Scientist: The target is a bacterial DUF4423 domain-containing protein, or possibly one domain of it: MNQDAELVTGVTPTSRRTLQLQYIGNWVWRAVASLVDTKEFDPSPKWIAKKINVNLEEVVDALEGLEKLGIIGRTPQGYKKLLKYVYFSDRDLNPKAVLADHVLISTQIMGRLNPANPNLGCFYRTGFVATNQELAKKYFTKMEAVMKEFLMESANAAADAVYAFTFSAVDVMDKTNKGGDQ

The starting design is a 70-residue minibinder: NEEKREIISMVRKRYKFAERKTKDEENKKVYKKVEKELVKELEKAKNKEELDDYYAKAIFALSALIALLN

This is the structural model for those sequences.
Amino acid sequence: MNQDAELVTGVTPTSRRTLQLQYIGNWVWRAVASLVDTKEFDPSPKWIAKKINVNLEEVVDALEGLEKLGIIGRTPQGYKKLLKYVYFSDRDLNPKAVLADHVLISTQIMGRLNPANPNLGCFYRTGFVATNQELAKKYFTKMEAVMKEFLMESANAAADAVYAFTFSAVDVMDKTNKGGDQ
Amino acid sequence: NEEKREIISMVRKRYKFAERKTKDEENKKVYKKVEKELVKELEKAKNKEELDDYYAKAIFALSALIALLN
Repeated sequence: MNQDAELVTGVTPTSRRTLQLQYIGNWVWRAVASLVDTKEFDPSPKWIAKKINVNLEEVVDALEGLEKLGIIGRTPQGYKKLLKYVYFSDRDLNPKAVLADHVLISTQIMGRLNPANPNLGCFYRTGFVATNQELAKKYFTKMEAVMKEFLMESANAAADAVYAFTFSAVDVMDKTNKGGDQ
Repeated sequence: NEEKREIISMVRKRYKFAERKTKDEENKKVYKKVEKELVKELEKAKNKEELDDYYAKAIFALSALIALLN
């Protein structure tokens, strides 16, 4: 599927790729884009910054970048979401850069778990299993389908929360003679 | 080139915002030192593949700093 069906007007191809990478690896941009759809949304950058506990400058950067990407648009009342789903083709982005952004966003999300208040709105699970590639691929496909279903149903529902969620699985066995020189 | 400067600007911002969240002055110095070294590496990139590799390294380092210092 061509990711550029969501083309951003007035942005060069080079700047578009950089903005896409910013969105992929920046939890604040992702959170602000979703926050726009919530019932209590207030377009004031100060309200947004307080609501998700980030610096005002981060919110201003996010709003500008999201507008340039065509994800949100200005209105007389503030902002509205222009795209129901946001998808960028991985084919235009270096896999190492995408992985690094995934690790960054996951680290930032985990930092929002609060040990003093661990339970409300949080779901987490950890597992290890000895398995094979074919069975693992089967279940990665199932998990992706569940994630897509969650996003699709949520897009058509009233929203009073923004959840950040991720799914990651890694083979922890060393498959190289030297263990990879990164 | 223009892409390199945009990438460096993004990395600098990400390090700046992470540094602002930590309260420990010695940890702030670590963020600044690592950011400086990795921006120097980004400046040396000769092509897009090297730029992406140095970018990924800078972002992995940032993730480690957030996990260890924040």

Where does it sit?

Colleague: On a mostly helical surface. The binder's helix 1 runs past target T14, T18, L21 and Q22 and reaches the acidic E57, E58 and D61. Its helix 3 lies along the target stretch from N94 to T107. All structures and outcomes here are computed rather than measured, with each effect drawn from a comparison of predicted interfaces.

Scientist: What happens with F17R, in the binder's helix 1?

Colleague: It is predicted to impair binding. F17 rests against target E57 and E58, so arginine might seem a natural partner for those acids, yet it cannot be placed reliably. My inference is that the flat, rigid ring offers a fit that a flexible charged chain does not. The starting design remains the current lead.

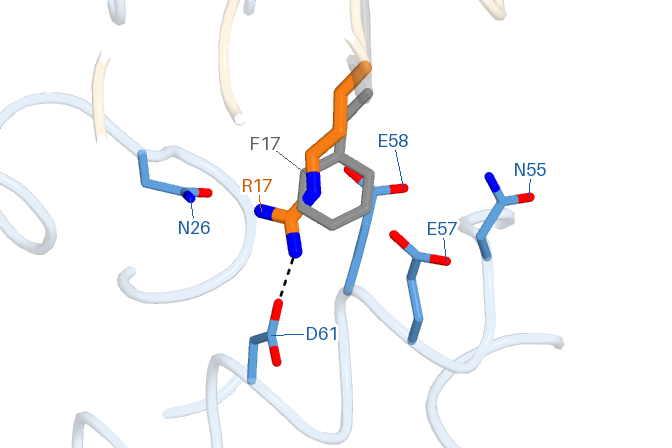
F17R beside target N26, N55, E57, E58 and D61, with the old side chain gray, the new one orange and target residues blue. Throughout, dashed lines are the polar contacts of just the one model drawn; the text counts only contacts that most of the models share.

Scientist: And A67G, near the end of helix 3?

Colleague: That is predicted to be neutral. Alanine only grazes target T107, and glycine does the same. The methyl group seems to contribute little at this edge of the site, and the mutation is not kept.

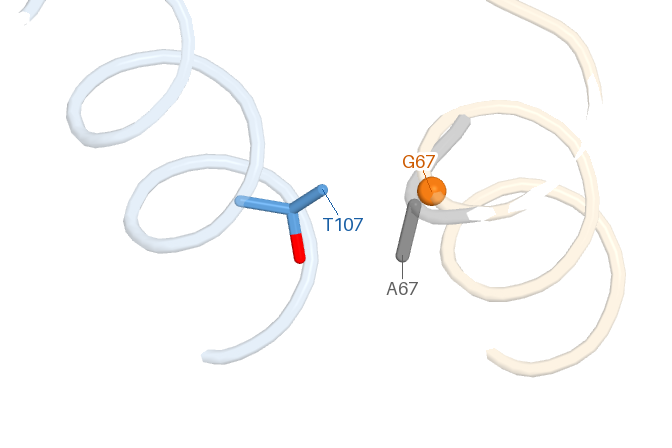
A67G with target T107.

Scientist: How does R20H fare, in helix 1?

Colleague: It ranks about level with the current lead. R20 forms a salt bridge with target E57, whereas the shorter, mostly uncharged histidine just brushes N55 and E57. Elsewhere, binder E2 gains a hydrogen bond to target T12 and binder K13 and F17 settle against D61, while binder E6 loses its hydrogen bond to T18. The bridge may be dispensable, or those shifts may offset its loss. Arginine stays.

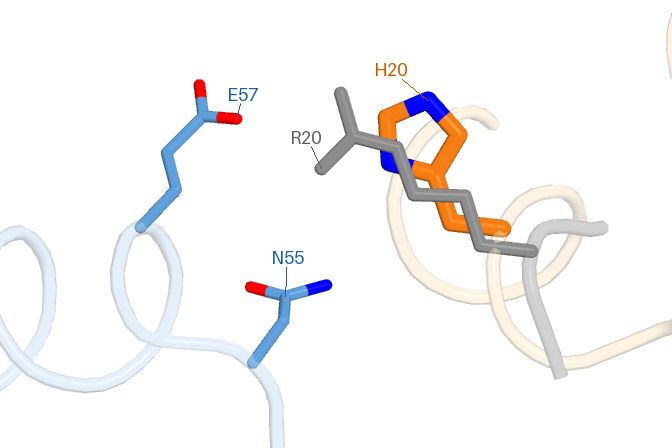
R20H near target N55 and E57.

Scientist: What about R14S, in the same helix?

Colleague: The mutant is predicted to destabilize the complex. R14 hydrogen-bonds to the backbone of target L21 and Q22, lies against G25 and L104, and forms a salt bridge with D101, tying separate target helices together. Serine has no well-defined placement in the prediction. It lacks both the reach and the charge for that job, which probably explains the loss, so R14 is retained.

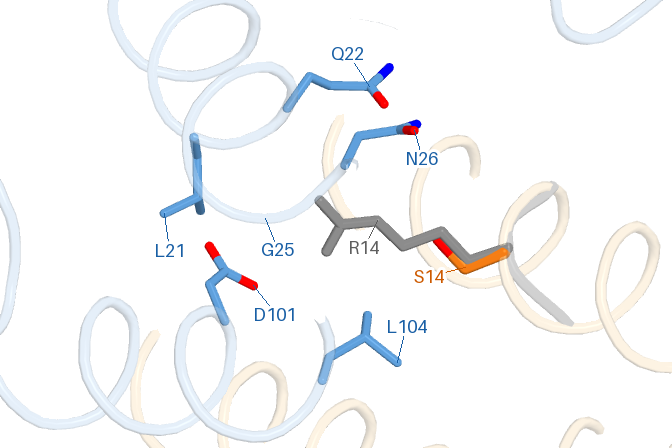
R14S laid onto the earlier design's pose, with target L21, Q22, G25, N26, D101 and L104.

Scientist: What does E2Y do, at the start of helix 1?

Colleague: Its predicted effect is negligible. E2 has no persistent contact with the target in this design, and tyrosine only skims target T14. A large ring presumably gains little where there is so little surface to bury it against. The current lead stands.

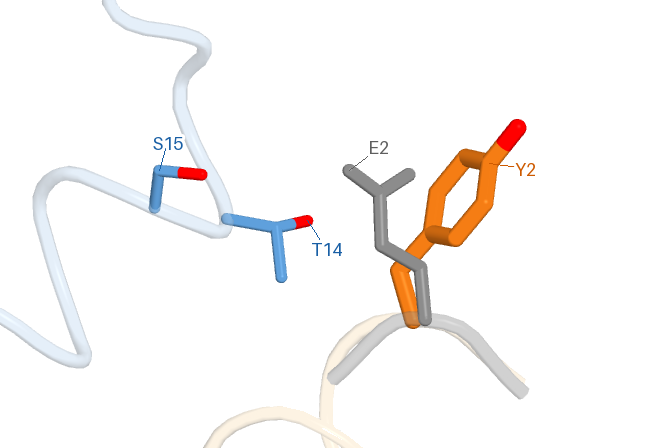
E2Y alongside target T14 and S15.

Scientist: And T22V, in the loop after helix 1?

Colleague: That is predicted to be beneficial, and the mutant becomes the current lead. Neither threonine nor valine makes a lasting contact with the target. The differences appear elsewhere: binder K13 and F17 now lean on target D61, and binder R14 adds a hydrogen bond to Q22. Swapping a hydroxyl for a methyl may subtly change how helix 1 sits. But the D61 contacts also appear with R20H, to no net benefit, so the contacts don't fully explain the gain.

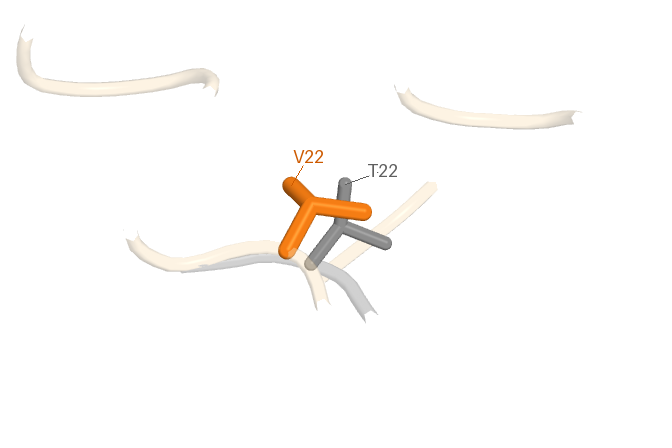
T22V, with no target residue close enough to be drawn.

Scientist: With V22 in place, what comes of Y55W in helix 3?

Colleague: It is predicted to be strongly deleterious and is discarded. Y55 nestles against target L21, A97 and D101, and hydrogen-bonds to D101. The prediction finds no dependable position for tryptophan. Although it is also aromatic, it is bulkier and has no hydroxyl, so it may crowd the space, forfeit the hydrogen bond, or both.

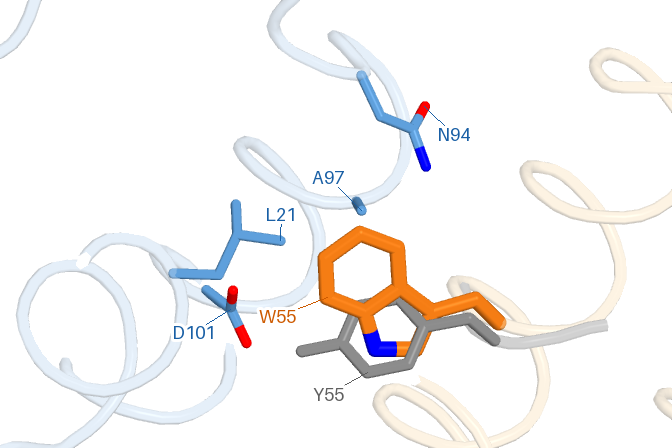
Y55W among target L21, N94, A97 and D101.

Scientist: How about D52Y, a turn earlier in that helix?

Colleague: It ranks far better and takes over as the current lead, which now carries V22 and Y52. Aspartate touches target N94 and hydrogen-bonds to it. Tyrosine gives up that bond but lies against both N94 and A97. The likely advantage is that a broad ring covers the alanine's nonpolar surface, which the short, charged aspartate does not. The gain comes even though binder S63 loses its hydrogen bond to the backbone of target L104.

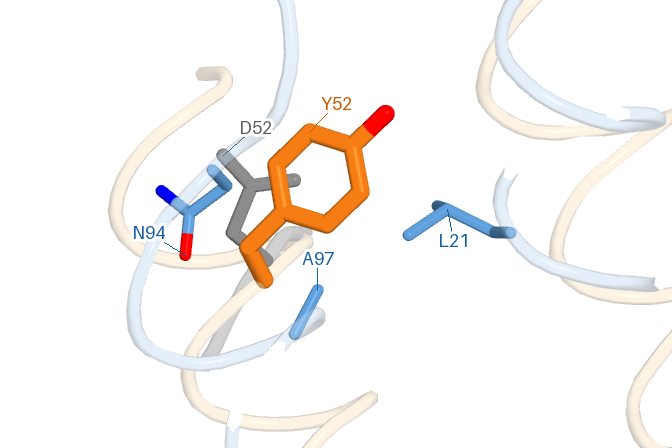
D52Y with target L21, N94 and A97.

Scientist: What if that position then changes to histidine, Y52H?

Colleague: The prediction is that it impairs binding severely. Histidine still touches target N94 but loses A97. Like aspartate, it is smaller and more polar than tyrosine, and both fall well behind it. That suggests a ring alone is not enough, and that the side chain has to extend over A97. Y52 stays.

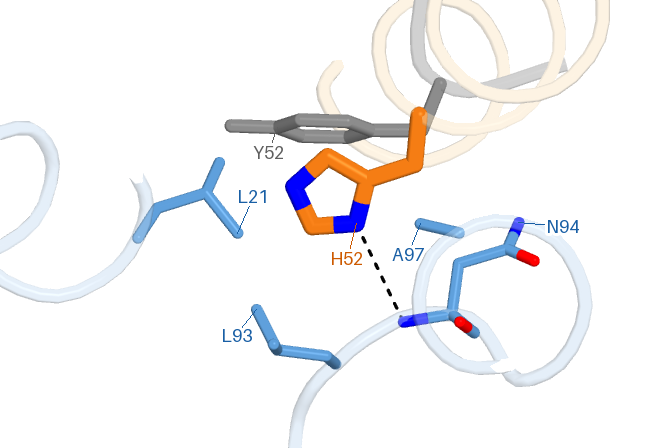
Y52H with target L21, L93, N94 and A97.

Scientist: Back in helix 1, what is the effect of S9A?

Colleague: It ranks about the same as the current lead. Neither serine nor alanine engages the target consistently. Alanine generally favors a helix more than serine does, but no benefit shows here, and it is not adopted.

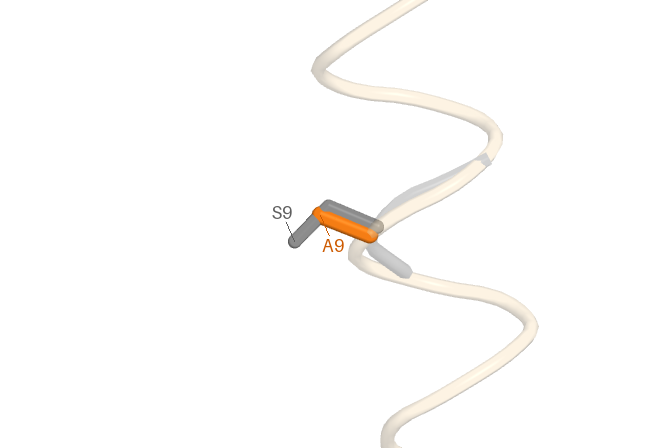
S9A, with no target residue near enough to be shown.

Scientist: And R20K, further along that helix?

Colleague: Predicted binding is essentially unchanged. Lysine preserves the salt bridge that arginine makes with target E57, as one might expect from another long, positive side chain. Together with the histidine result, this suggests a tolerant position. The current lead keeps R20.

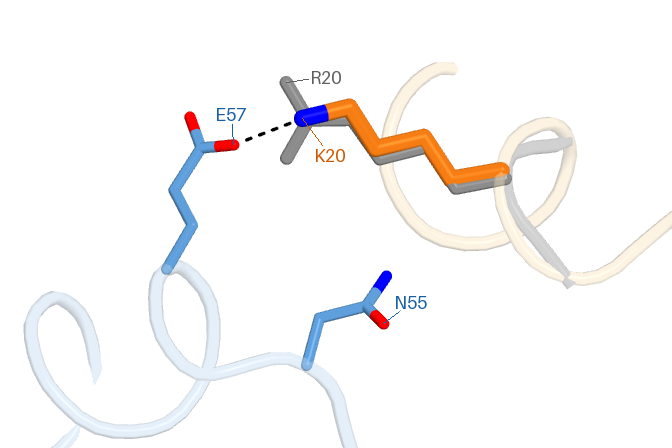
R20K next to target N55 and E57.

Scientist: What does K23D do, in the loop after helix 1?

Colleague: The mutation is predicted to be neutral, so it is left out. It reverses a charge, but neither lysine nor aspartate has a regular partner on the target, which probably accounts for the indifference.

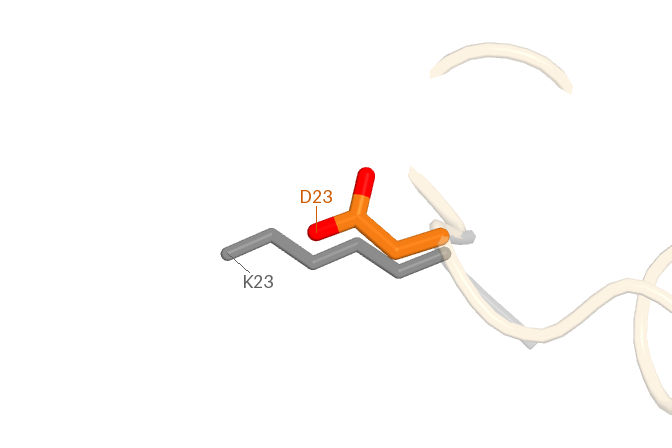
K23D, with no target residue within drawing range.

Scientist: How does K16R compare, in helix 1?

Colleague: It ranks neither better nor worse. Arginine forms a salt bridge with target E57, just as lysine does, so either positive group seems to suit this acidic patch. Binder R14 loses its hydrogen bond to the backbone of target Q22, with no evident cost. K16 remains.

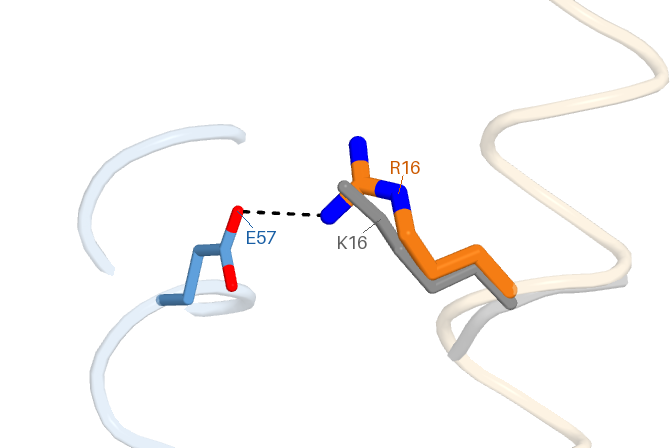
K16R with target E57.

Scientist: What about N27H, in helix 2?

Colleague: It is predicted to make no real difference. Helix 2 is not among the parts that grip the target, and neither asparagine nor histidine makes a sustained contact from there. The current lead is unchanged.

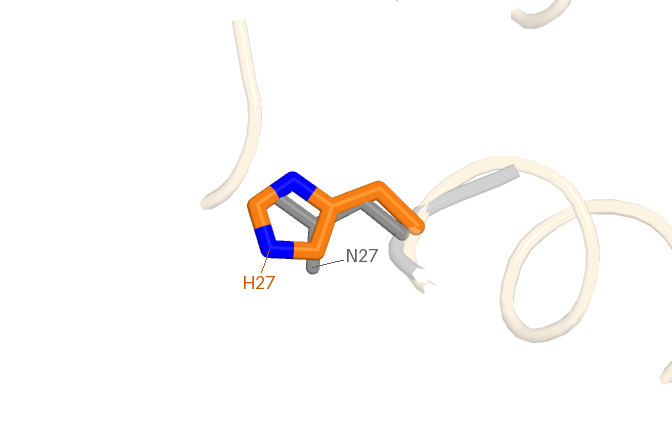
N27H, with no target residue close enough to appear.

Scientist: And M10L, in helix 1?

Colleague: That mutant ranks on a par with the current lead. Methionine lies across target T18, L21 and Q22. The shorter, branched leucine keeps T18 and Q22 but lets go of L21, and binder R14 again loses its bond to the Q22 backbone. Leucine apparently supplies enough nonpolar cover, but offers no reason to replace methionine.

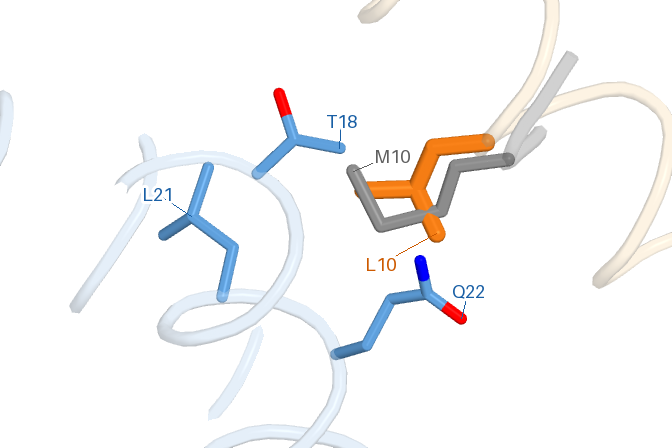
M10L against target T18, L21 and Q22.

Scientist: What happens with K48E, in helix 3?

Colleague: The predicted outcome is neutral. K48 sits near target R17, positive beside positive, so a glutamate could in principle turn repulsion into attraction. The clash of charges does go away, but E48 forms no stable contact in its place. The repulsion is probably mild to begin with, and lysine is kept.

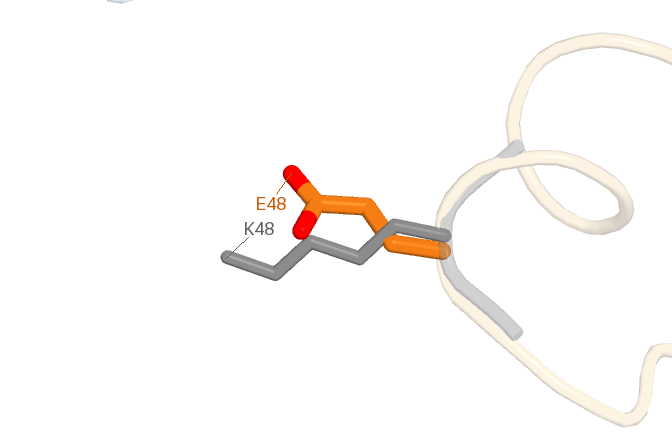
K48E, with no target residue near enough to be drawn.

Scientist: How does E2D fare, at the tip of helix 1?

Colleague: It is predicted neither to stabilize nor to destabilize the complex. In the current lead, E2 hydrogen-bonds to target T12, and the shorter aspartate loses that contact. A bond at the exposed end of a helix competes with water and is likely worth little. E2 stays.

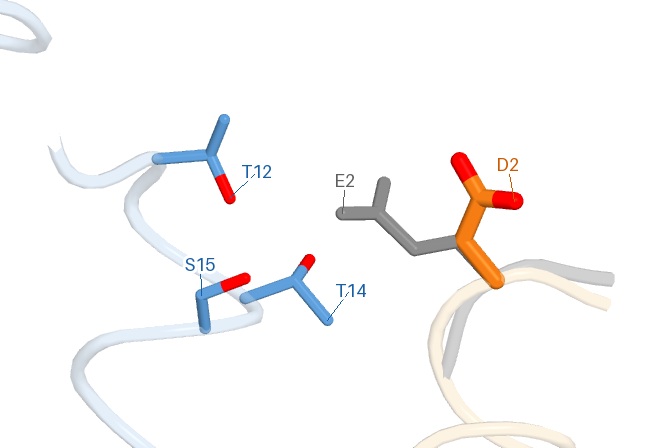
E2D near target T12, T14 and S15.

Scientist: And F60I, in helix 3?

Colleague: The ranking hardly moves, and the mutation is not carried forward. Isoleucine sits against target A100 and V103 just as phenylalanine does, and binder S63 regains its hydrogen bond to the L104 backbone. This nonpolar patch seems to accept an aliphatic side chain as readily as an aromatic one.

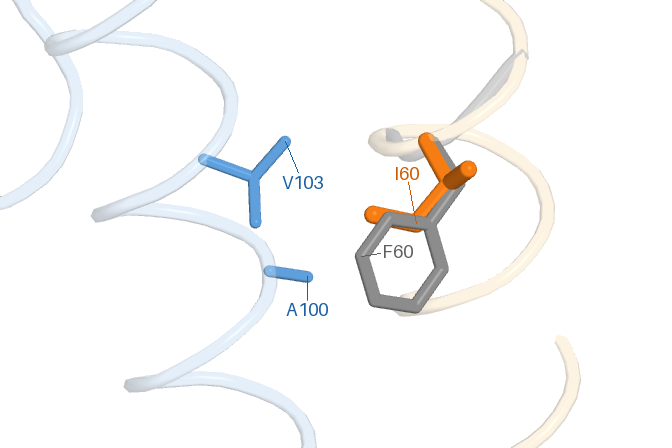
F60I against target A100 and V103.

Scientist: So which design is best overall?

Colleague: The one carrying T22V and D52Y, which ranks far better than the start and has a confidently predicted interface: NEEKREIISMVRKRYKFAERKVKDEENKKVYKKVEKELVKELEKAKNKEELYDYYAKAIFALSALIALLN

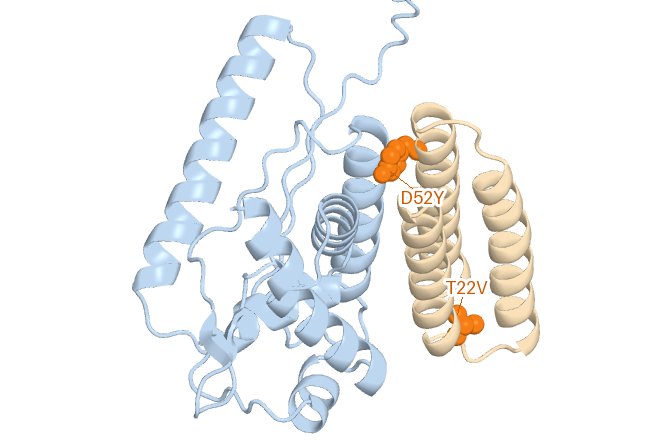
The final complex, with the target pale blue, the binder pale orange and the side chains that differ from the start as orange spheres.

Scientist: What does this target want from a binder?

Colleague: The predictions favor a few closely matched side chains. On the binder's helix 1, these are arginine at 14, long enough to join target D101 to the backbone around L21, and phenylalanine at 17, against E57, E58 and D61. On helix 3, they are tyrosine at 55, hydrogen-bonded to D101, and tyrosine at 52, covering N94 and A97. Valine is preferred to threonine at loop position 22, apparently for an indirect reason.

Around that core there is more freedom. Binder positions 10 and 60 accept the alternative hydrophobic residues tried, and 16 and 20 can meet target E57 with lysine or arginine. Binder I59, L62 and I66 line the target's A100 to T107 stretch, though their importance is untested. Changes at 2, 9, 23, 27, 48 and 67 have little predicted effect.

The predictions argue against shrinking R14 to serine, enlarging Y55 to tryptophan, putting a smaller polar residue at 52, or trading F17 for arginine simply because the target's nearby residues are acidic.